Researcher: The design is a nanobody (VHH) against a bacterial acetyltransferase.

The target sequence is: MSVIDEKLQRFENIIFSDVDSKVNATIEEADRYKENALSEHHEQIMDKYFDYEIKGCFEDLFQHESLDGMNFVLSMGDISIREKLYRKIVNKGGIIPTLIHPTAIVSKRAQIGNGVMILPQSIVQADAKIGDNTVITMNSTVSHASMIGCHCFISGHCIIGAYVEIEDRVHIGQGVTIVSGAVNIIGENSVLGAGSVLRNDIKPNSIYLGNPARFVKRNE

The starting nanobody is: QVQLQESGGGLVQAGGSLRLSCAASGSISDDYRVGWYRQAPGKQRELVAHSWMSDYTNYADSVKGRFTISRDNAKNTVYLQMNSLKPEDTAVYYCNAKDFGRSGERDNYWGQGTQVTVSS

How does it sit on the target?

Modeller: Structures and outcomes here are computed, not measured, with each effect drawn from a comparison of modelled interfaces. Numbering runs sequentially along each chain, without an antibody scheme.

In the binder's CDR3, F100 lies against target M147, I148, G149 and E165, while G101 through G104 follow the surface around target D132 and R87. Binder K98 and R102 form salt bridges with target D168 and D132, respectively, and R33 in CDR1 pairs with target E165 and E167. From CDR2, W52 and Y56 meet target M147, and H50 hydrogen-bonds to target E165.

Researcher: What does W52->E + S103->N do?

Modeller: It underperforms the start by a wide margin in silico, and the variant cannot be placed reliably. Binder W52 normally covers target K129 and M147, while binder S103 fits against target Y86, C150 and H151 and hydrogen-bonds to R87 and H151. Glutamate removes an aromatic surface and asparagine may crowd the serine's site, so either could be responsible.

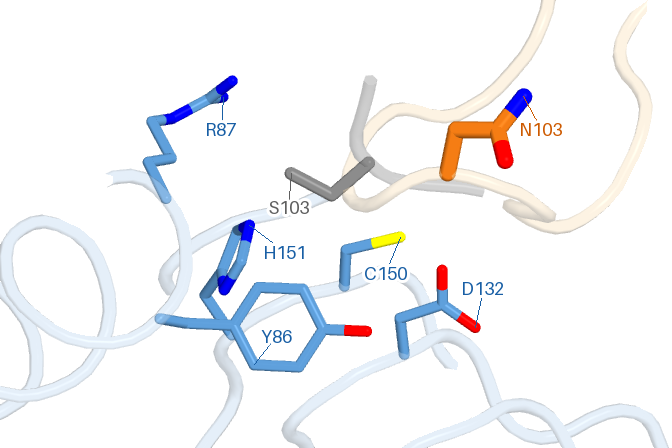
Binder S103->N near target Y86, R87, D132, C150 and H151, with the old side chain gray, the new one orange and target residues blue. The close-ups each come from a single predicted structure, whose polar contacts are dashed; the text counts only contacts that most of the models share.

Researcher: And N58->Y + K98->R?

Modeller: That pair is predicted to diminish binding sharply. In the start, N58 in CDR2 only grazes target E165, N184 and I185, and binder K98 pairs with target D168. The variant has no dependable binding geometry, so its contacts cannot separate the mutations.

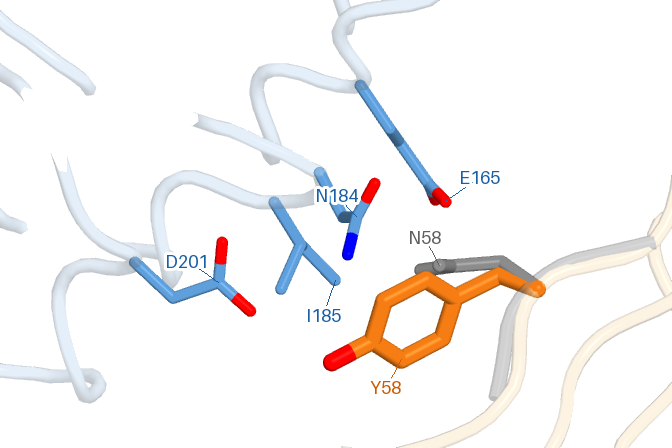
Binder N58->Y, overlaid on the earlier design's pose, beside target E165, N184, I185 and D201.

Researcher: What about N58->Y + S103->G?

Modeller: It is predicted to be very damaging, again leaving the placement uncertain. Glycine removes the serine hydroxyl near target R87 and H151 and may loosen CDR3. That is a plausible cost, but this variant alone cannot distinguish it from an effect of the tyrosine.

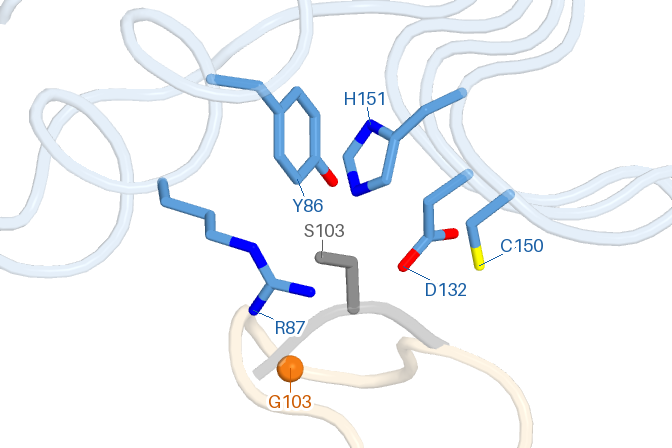
Binder S103->G, overlaid on the earlier design's pose, with target Y86, R87, D132, C150 and H151.

Researcher: How does W52->F fare alone?

Modeller: It underperforms the start in silico. Phenylalanine rests against target K129 and M147 just as tryptophan does. The smaller ring may cover them less well in this setting, but the contacts show no clear cause.

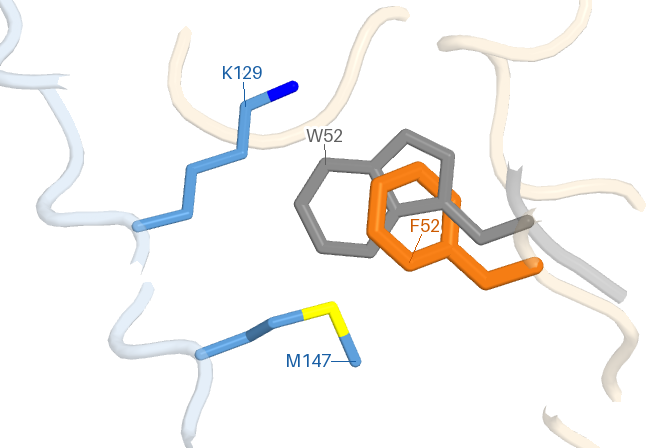
Binder W52->F beside target K129 and M147.

Researcher: What happens with G101->F in CDR3?

Modeller: The mutation is predicted to be tolerated, with essentially no change. The new ring reaches target K129 and I130, and the main-chain hydrogen bond to target D132 survives. However, binder F100 loses its backbone hydrogen bond to target K129, which may offset the added packing.

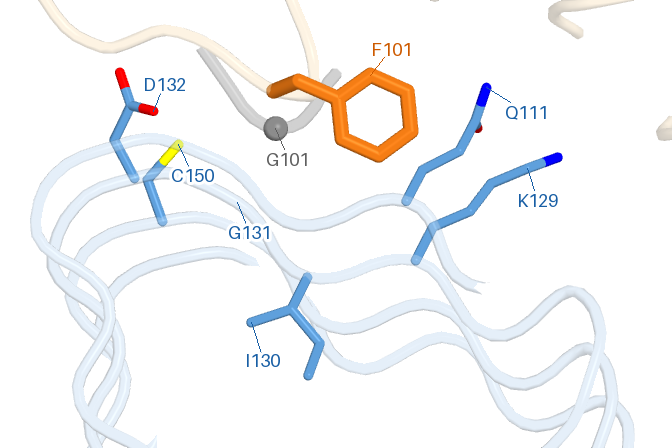
Binder G101->F among target Q111, K129, I130, G131, D132 and C150.

Researcher: And D55->R + G101->F?

Modeller: This variant is about level with the start in silico. D55 in CDR2 has no lasting target contact, and arginine merely brushes target Y163, which may be why reversing the charge matters little. Binder F101 lies along target K129, I130 and G131, while binder F100 again loses its backbone bond.

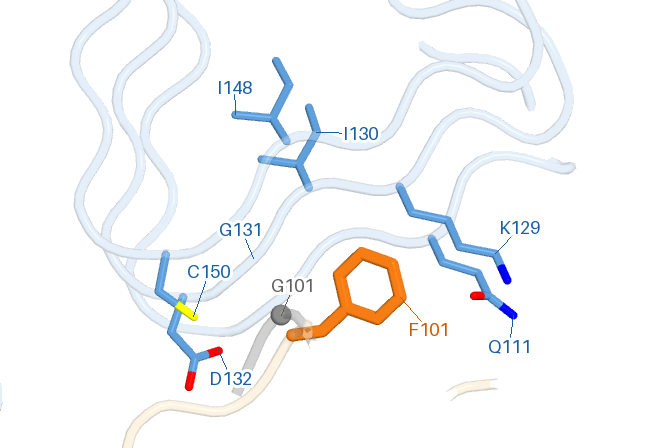
Binder G101->F with target Q111, K129, I130, G131, D132, I148 and C150.

Researcher: What does K98->R do by itself?

Modeller: Predicted binding falls steeply, and no trustworthy pose emerges. Arginine keeps the positive charge, but its longer, broader side chain may not fit where lysine pairs with target D168. This mutation could be enough to explain the result for N58->Y + K98->R. The start remains the current lead.

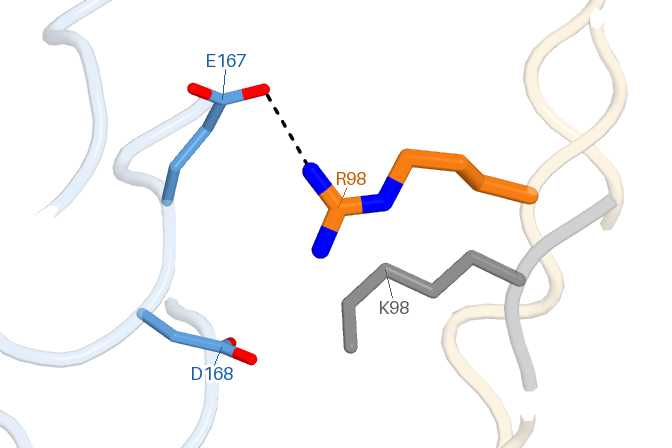
Binder K98->R near target E167 and D168.

Researcher: How about N58->Y + G101->F?

Modeller: It strongly outperforms the start in silico and becomes the current lead, with both mutations carried forward. Binder Y58 lies against target N184 and I185, which asparagine scarcely reaches. Binder F101 contacts target K129 and G131 and keeps the main-chain bond to D132, though binder F100 loses its bond to target K129.

Since G101->F alone is neutral, the tyrosine appears to make the difference, probably by covering the nonpolar side chain of target I185. Whether it needs F101 alongside is unresolved. The result also casts suspicion on the glycine in N58->Y + S103->G.

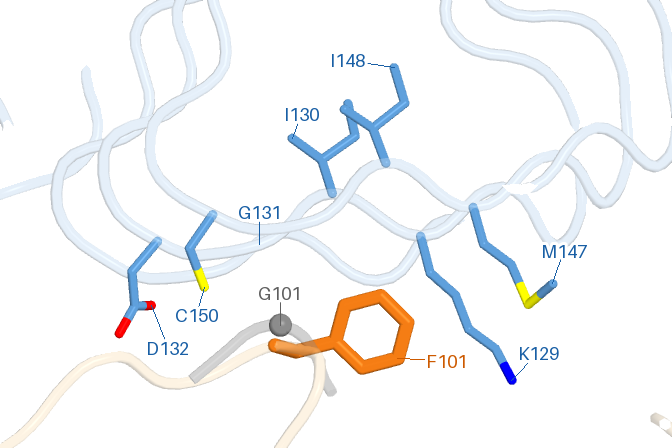
Binder G101->F with target K129, I130, G131, D132, M147, I148 and C150.

Researcher: From that lead, what does F100->W + F101->L do?

Modeller: It is predicted to diminish binding. Binder W100 retains target M147, I148 and G149 but loses E165, and binder L101 trades target K129 and G131 for Q111. Elsewhere, binder Y56 switches from target M147 to Y163, and binder S103 loses target Y86. The altered shapes seem to disturb neighbouring packing, though neither mutation is isolated.

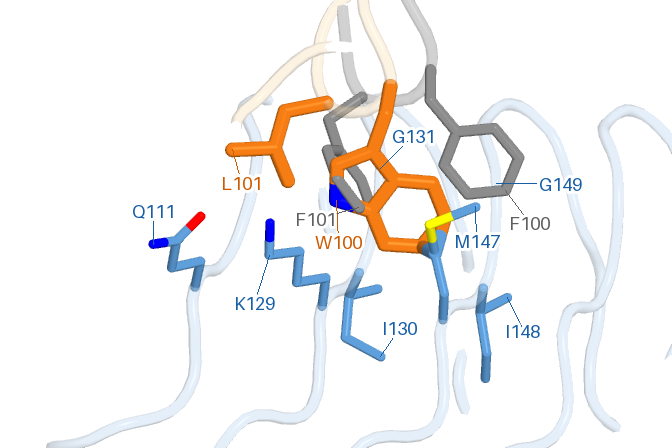
Binder F100->W + F101->L among target Q111, K129, I130, G131, M147, I148 and G149.

Researcher: And D107->I, further along CDR3?

Modeller: The predicted damage is severe. In the current lead, binder D107 forms a salt bridge with R87 on a target helix. Isoleucine finds no stable partner, and the backbone bond from binder G104 to R87 also disappears. The aspartate may hold that arginine in position for the loop.

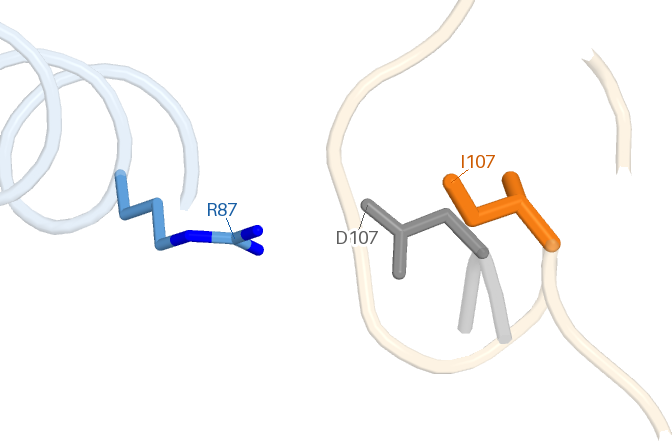
Binder D107->I beside target R87.

Researcher: How does F100->R + F101->Y compare?

Modeller: It is predicted to diminish binding greatly. Binder R100 forms a salt bridge with target E165 but gives up the packing on M147, I148 and G149. Binder Y101 keeps target K129 and the backbone bond to D132, exchanging G131 for M147.

The nanobody also shifts. Its R33 swaps target E165 for E188, its D31 pairs with target K129, and its W52 and Y56 both leave target M147. The new charge pairs apparently cannot replace the lost nonpolar packing, although each mutation's share is unknown.

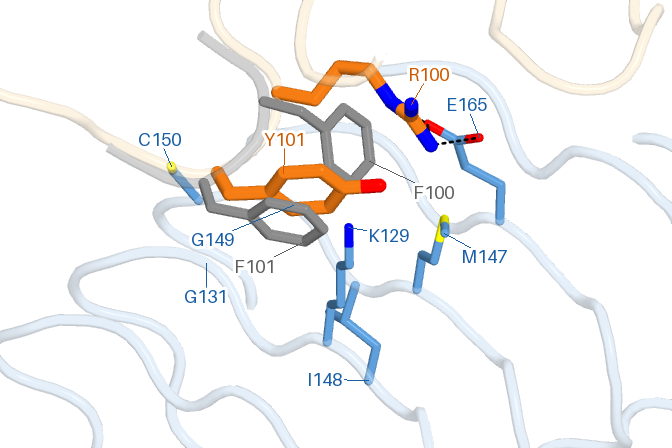
Binder F100->R + F101->Y with target K129, G131, M147, I148, G149, C150 and E165.

Researcher: What about D107->Q?

Modeller: It underperforms the current lead heavily in silico, with no reliable placement. Glutamine is polar but cannot form a salt bridge with target R87. Both replacements of this aspartate remove the negative charge, suggesting that polarity alone is insufficient here.

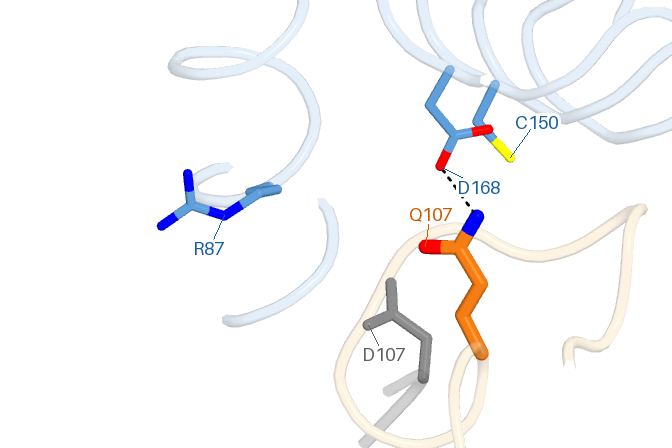
Binder D107->Q near target R87, C150 and D168.

Researcher: What does G104->N do?

Modeller: This mutation is predicted to be damaging. Glycine hydrogen-bonds through its backbone to target R87, whereas asparagine only skims that residue. Binder S103 also loses target Y86, while binder F101 picks up target Q111 and I130. The loop may rely on a backbone shape that glycine adopts more easily.

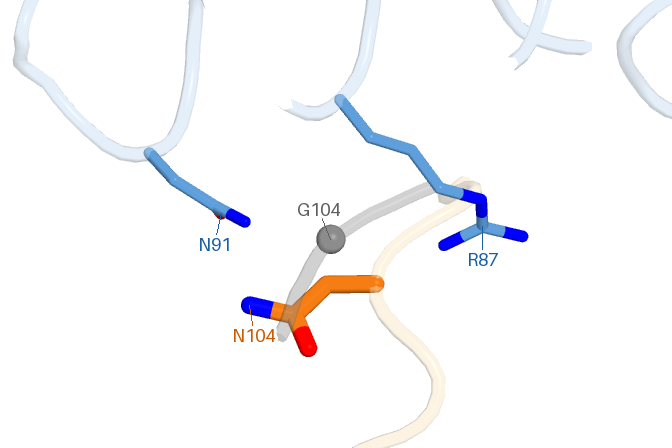
Binder G104->N beside target R87 and N91.

Researcher: And F101->Q?

Modeller: In silico, it underperforms the current lead. Glutamine hydrogen-bonds to the backbone of target Q111 and I130 and preserves the main-chain bond to D132. However, the ring's packing against target K129 and G131 is gone, and binder S103 loses target Y86. The new bonds may bring little net gain because they replace bonds to water.

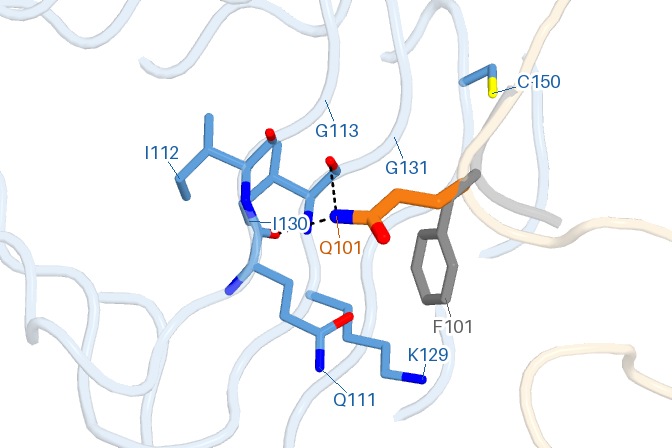
Binder F101->Q among target Q111, I112, G113, K129, I130, G131 and C150.

Researcher: What happens with H50->Y + G104->Q?

Modeller: Predicted binding drops sharply, and the variant settles into no convincing pose. In the current lead, binder H50 makes only light contact with target E165, E167 and I185, but there may be too little room for tyrosine. Glutamine could also upset the backbone bond to target R87, as asparagine does at that position. The two effects cannot be separated.

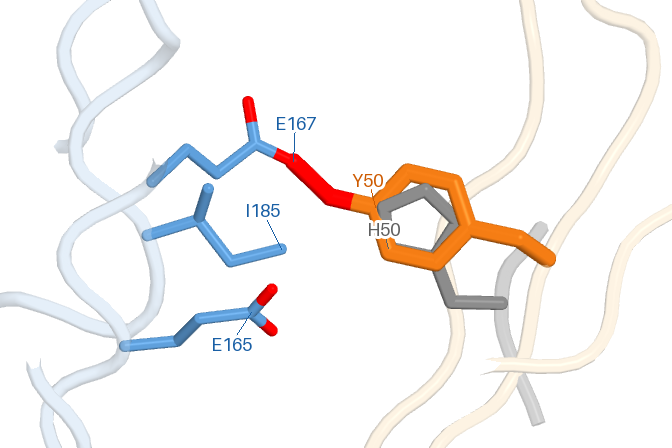
Binder H50->Y near target E165, E167 and I185.

Researcher: How does W52->F fare on the current lead?

Modeller: Here it is predicted to boost binding, and it is carried forward into a new lead. Phenylalanine still meets target K129 and M147. Nearby, binder F101 gains target Q111 and I130, while binder F100 loses target E165.

The same mutation underperforms on the starting design, so its value depends on context. With Y58 and F101 present, the smaller ring may let the aromatic side chains around target K129 settle together more comfortably.

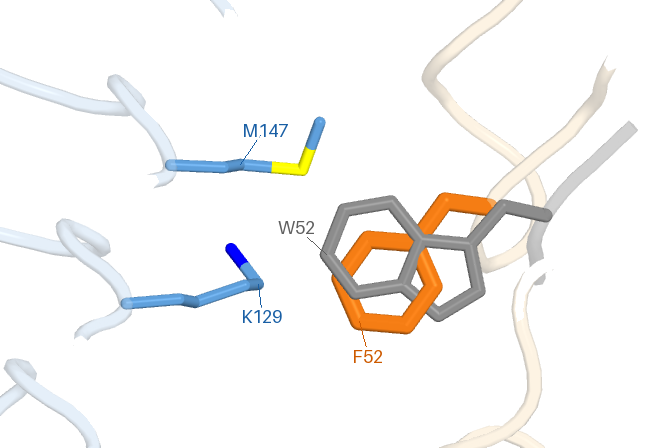
Binder W52->F with target K129 and M147.

Researcher: And Y58->M + R102->N?

Modeller: The pair is predicted to be highly damaging. Methionine still lies against target N184 and I185, but binder N102 loses the salt bridge to target D132 and hardly reaches it or N114. That lost charge pair is the most visible explanation, though flexible methionine may also be a poor substitute for the flat tyrosine ring.

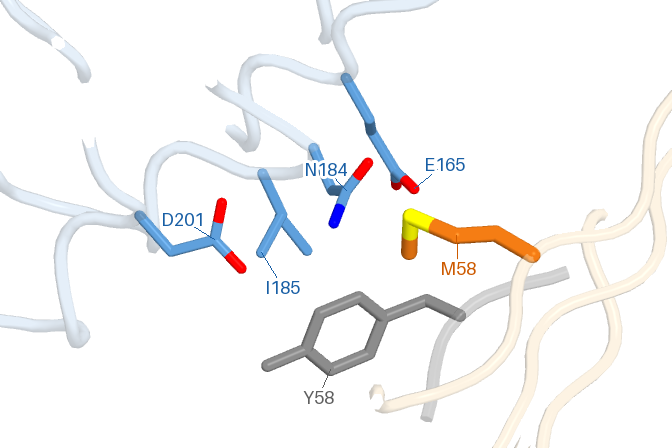
Binder Y58->M beside target E165, N184, I185 and D201.

Researcher: Which design comes out best overall?

Modeller: The variant with W52->F + N58->Y + G101->F. It far outperforms the start in silico, and its interface is predicted with confidence.

Its sequence is: QVQLQESGGGLVQAGGSLRLSCAASGSISDDYRVGWYRQAPGKQRELVAHSFMSDYTYYADSVKGRFTISRDNAKNTVYLQMNSLKPEDTAVYYCNAKDFFRSGERDNYWGQGTQVTVSS

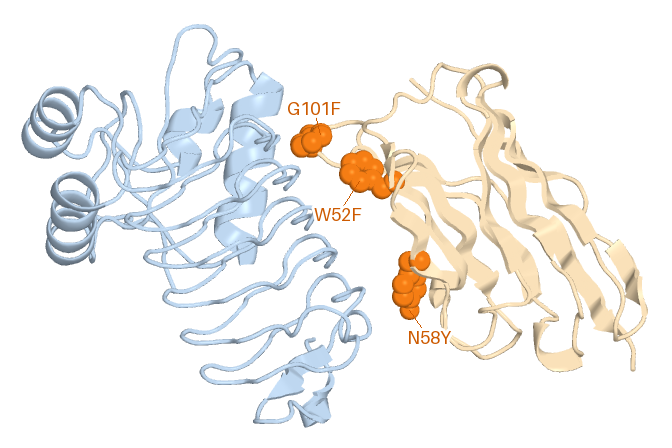
The whole final complex, with the target pale blue, the binder pale orange and the side chains from W52->F + N58->Y + G101->F as orange spheres.

Researcher: So what does this target want from a binder?

Modeller: The predictions favor aromatic packing across its loops: binder Y58 against target N184 and I185, and binder F52, Y56, F100 and F101 over the patch around target K129 and M147. These work as a set, since F101 is neutral alone and F52 is predicted to be advantageous only in the design that already has Y58 and F101.

They also favor keeping the CDR3 salt bridges, from binder K98 to target D168, binder D107 to target R87 and probably binder R102 to target D132. Small residues suit the stretch beside the target helix, with glycine at binder position 104 and, on evidence from paired mutations only, serine at 103. Binder R33 and H50 supply partners for the acidic patch at target E165 and E167, while binder position 55 appears permissive.

The predictions argue against arginine at binder position 98, loss of the charge at 107, added bulk at 104, and trading the rings at 100 and 101 for polar or charged side chains, even when these make new hydrogen bonds or salt bridges.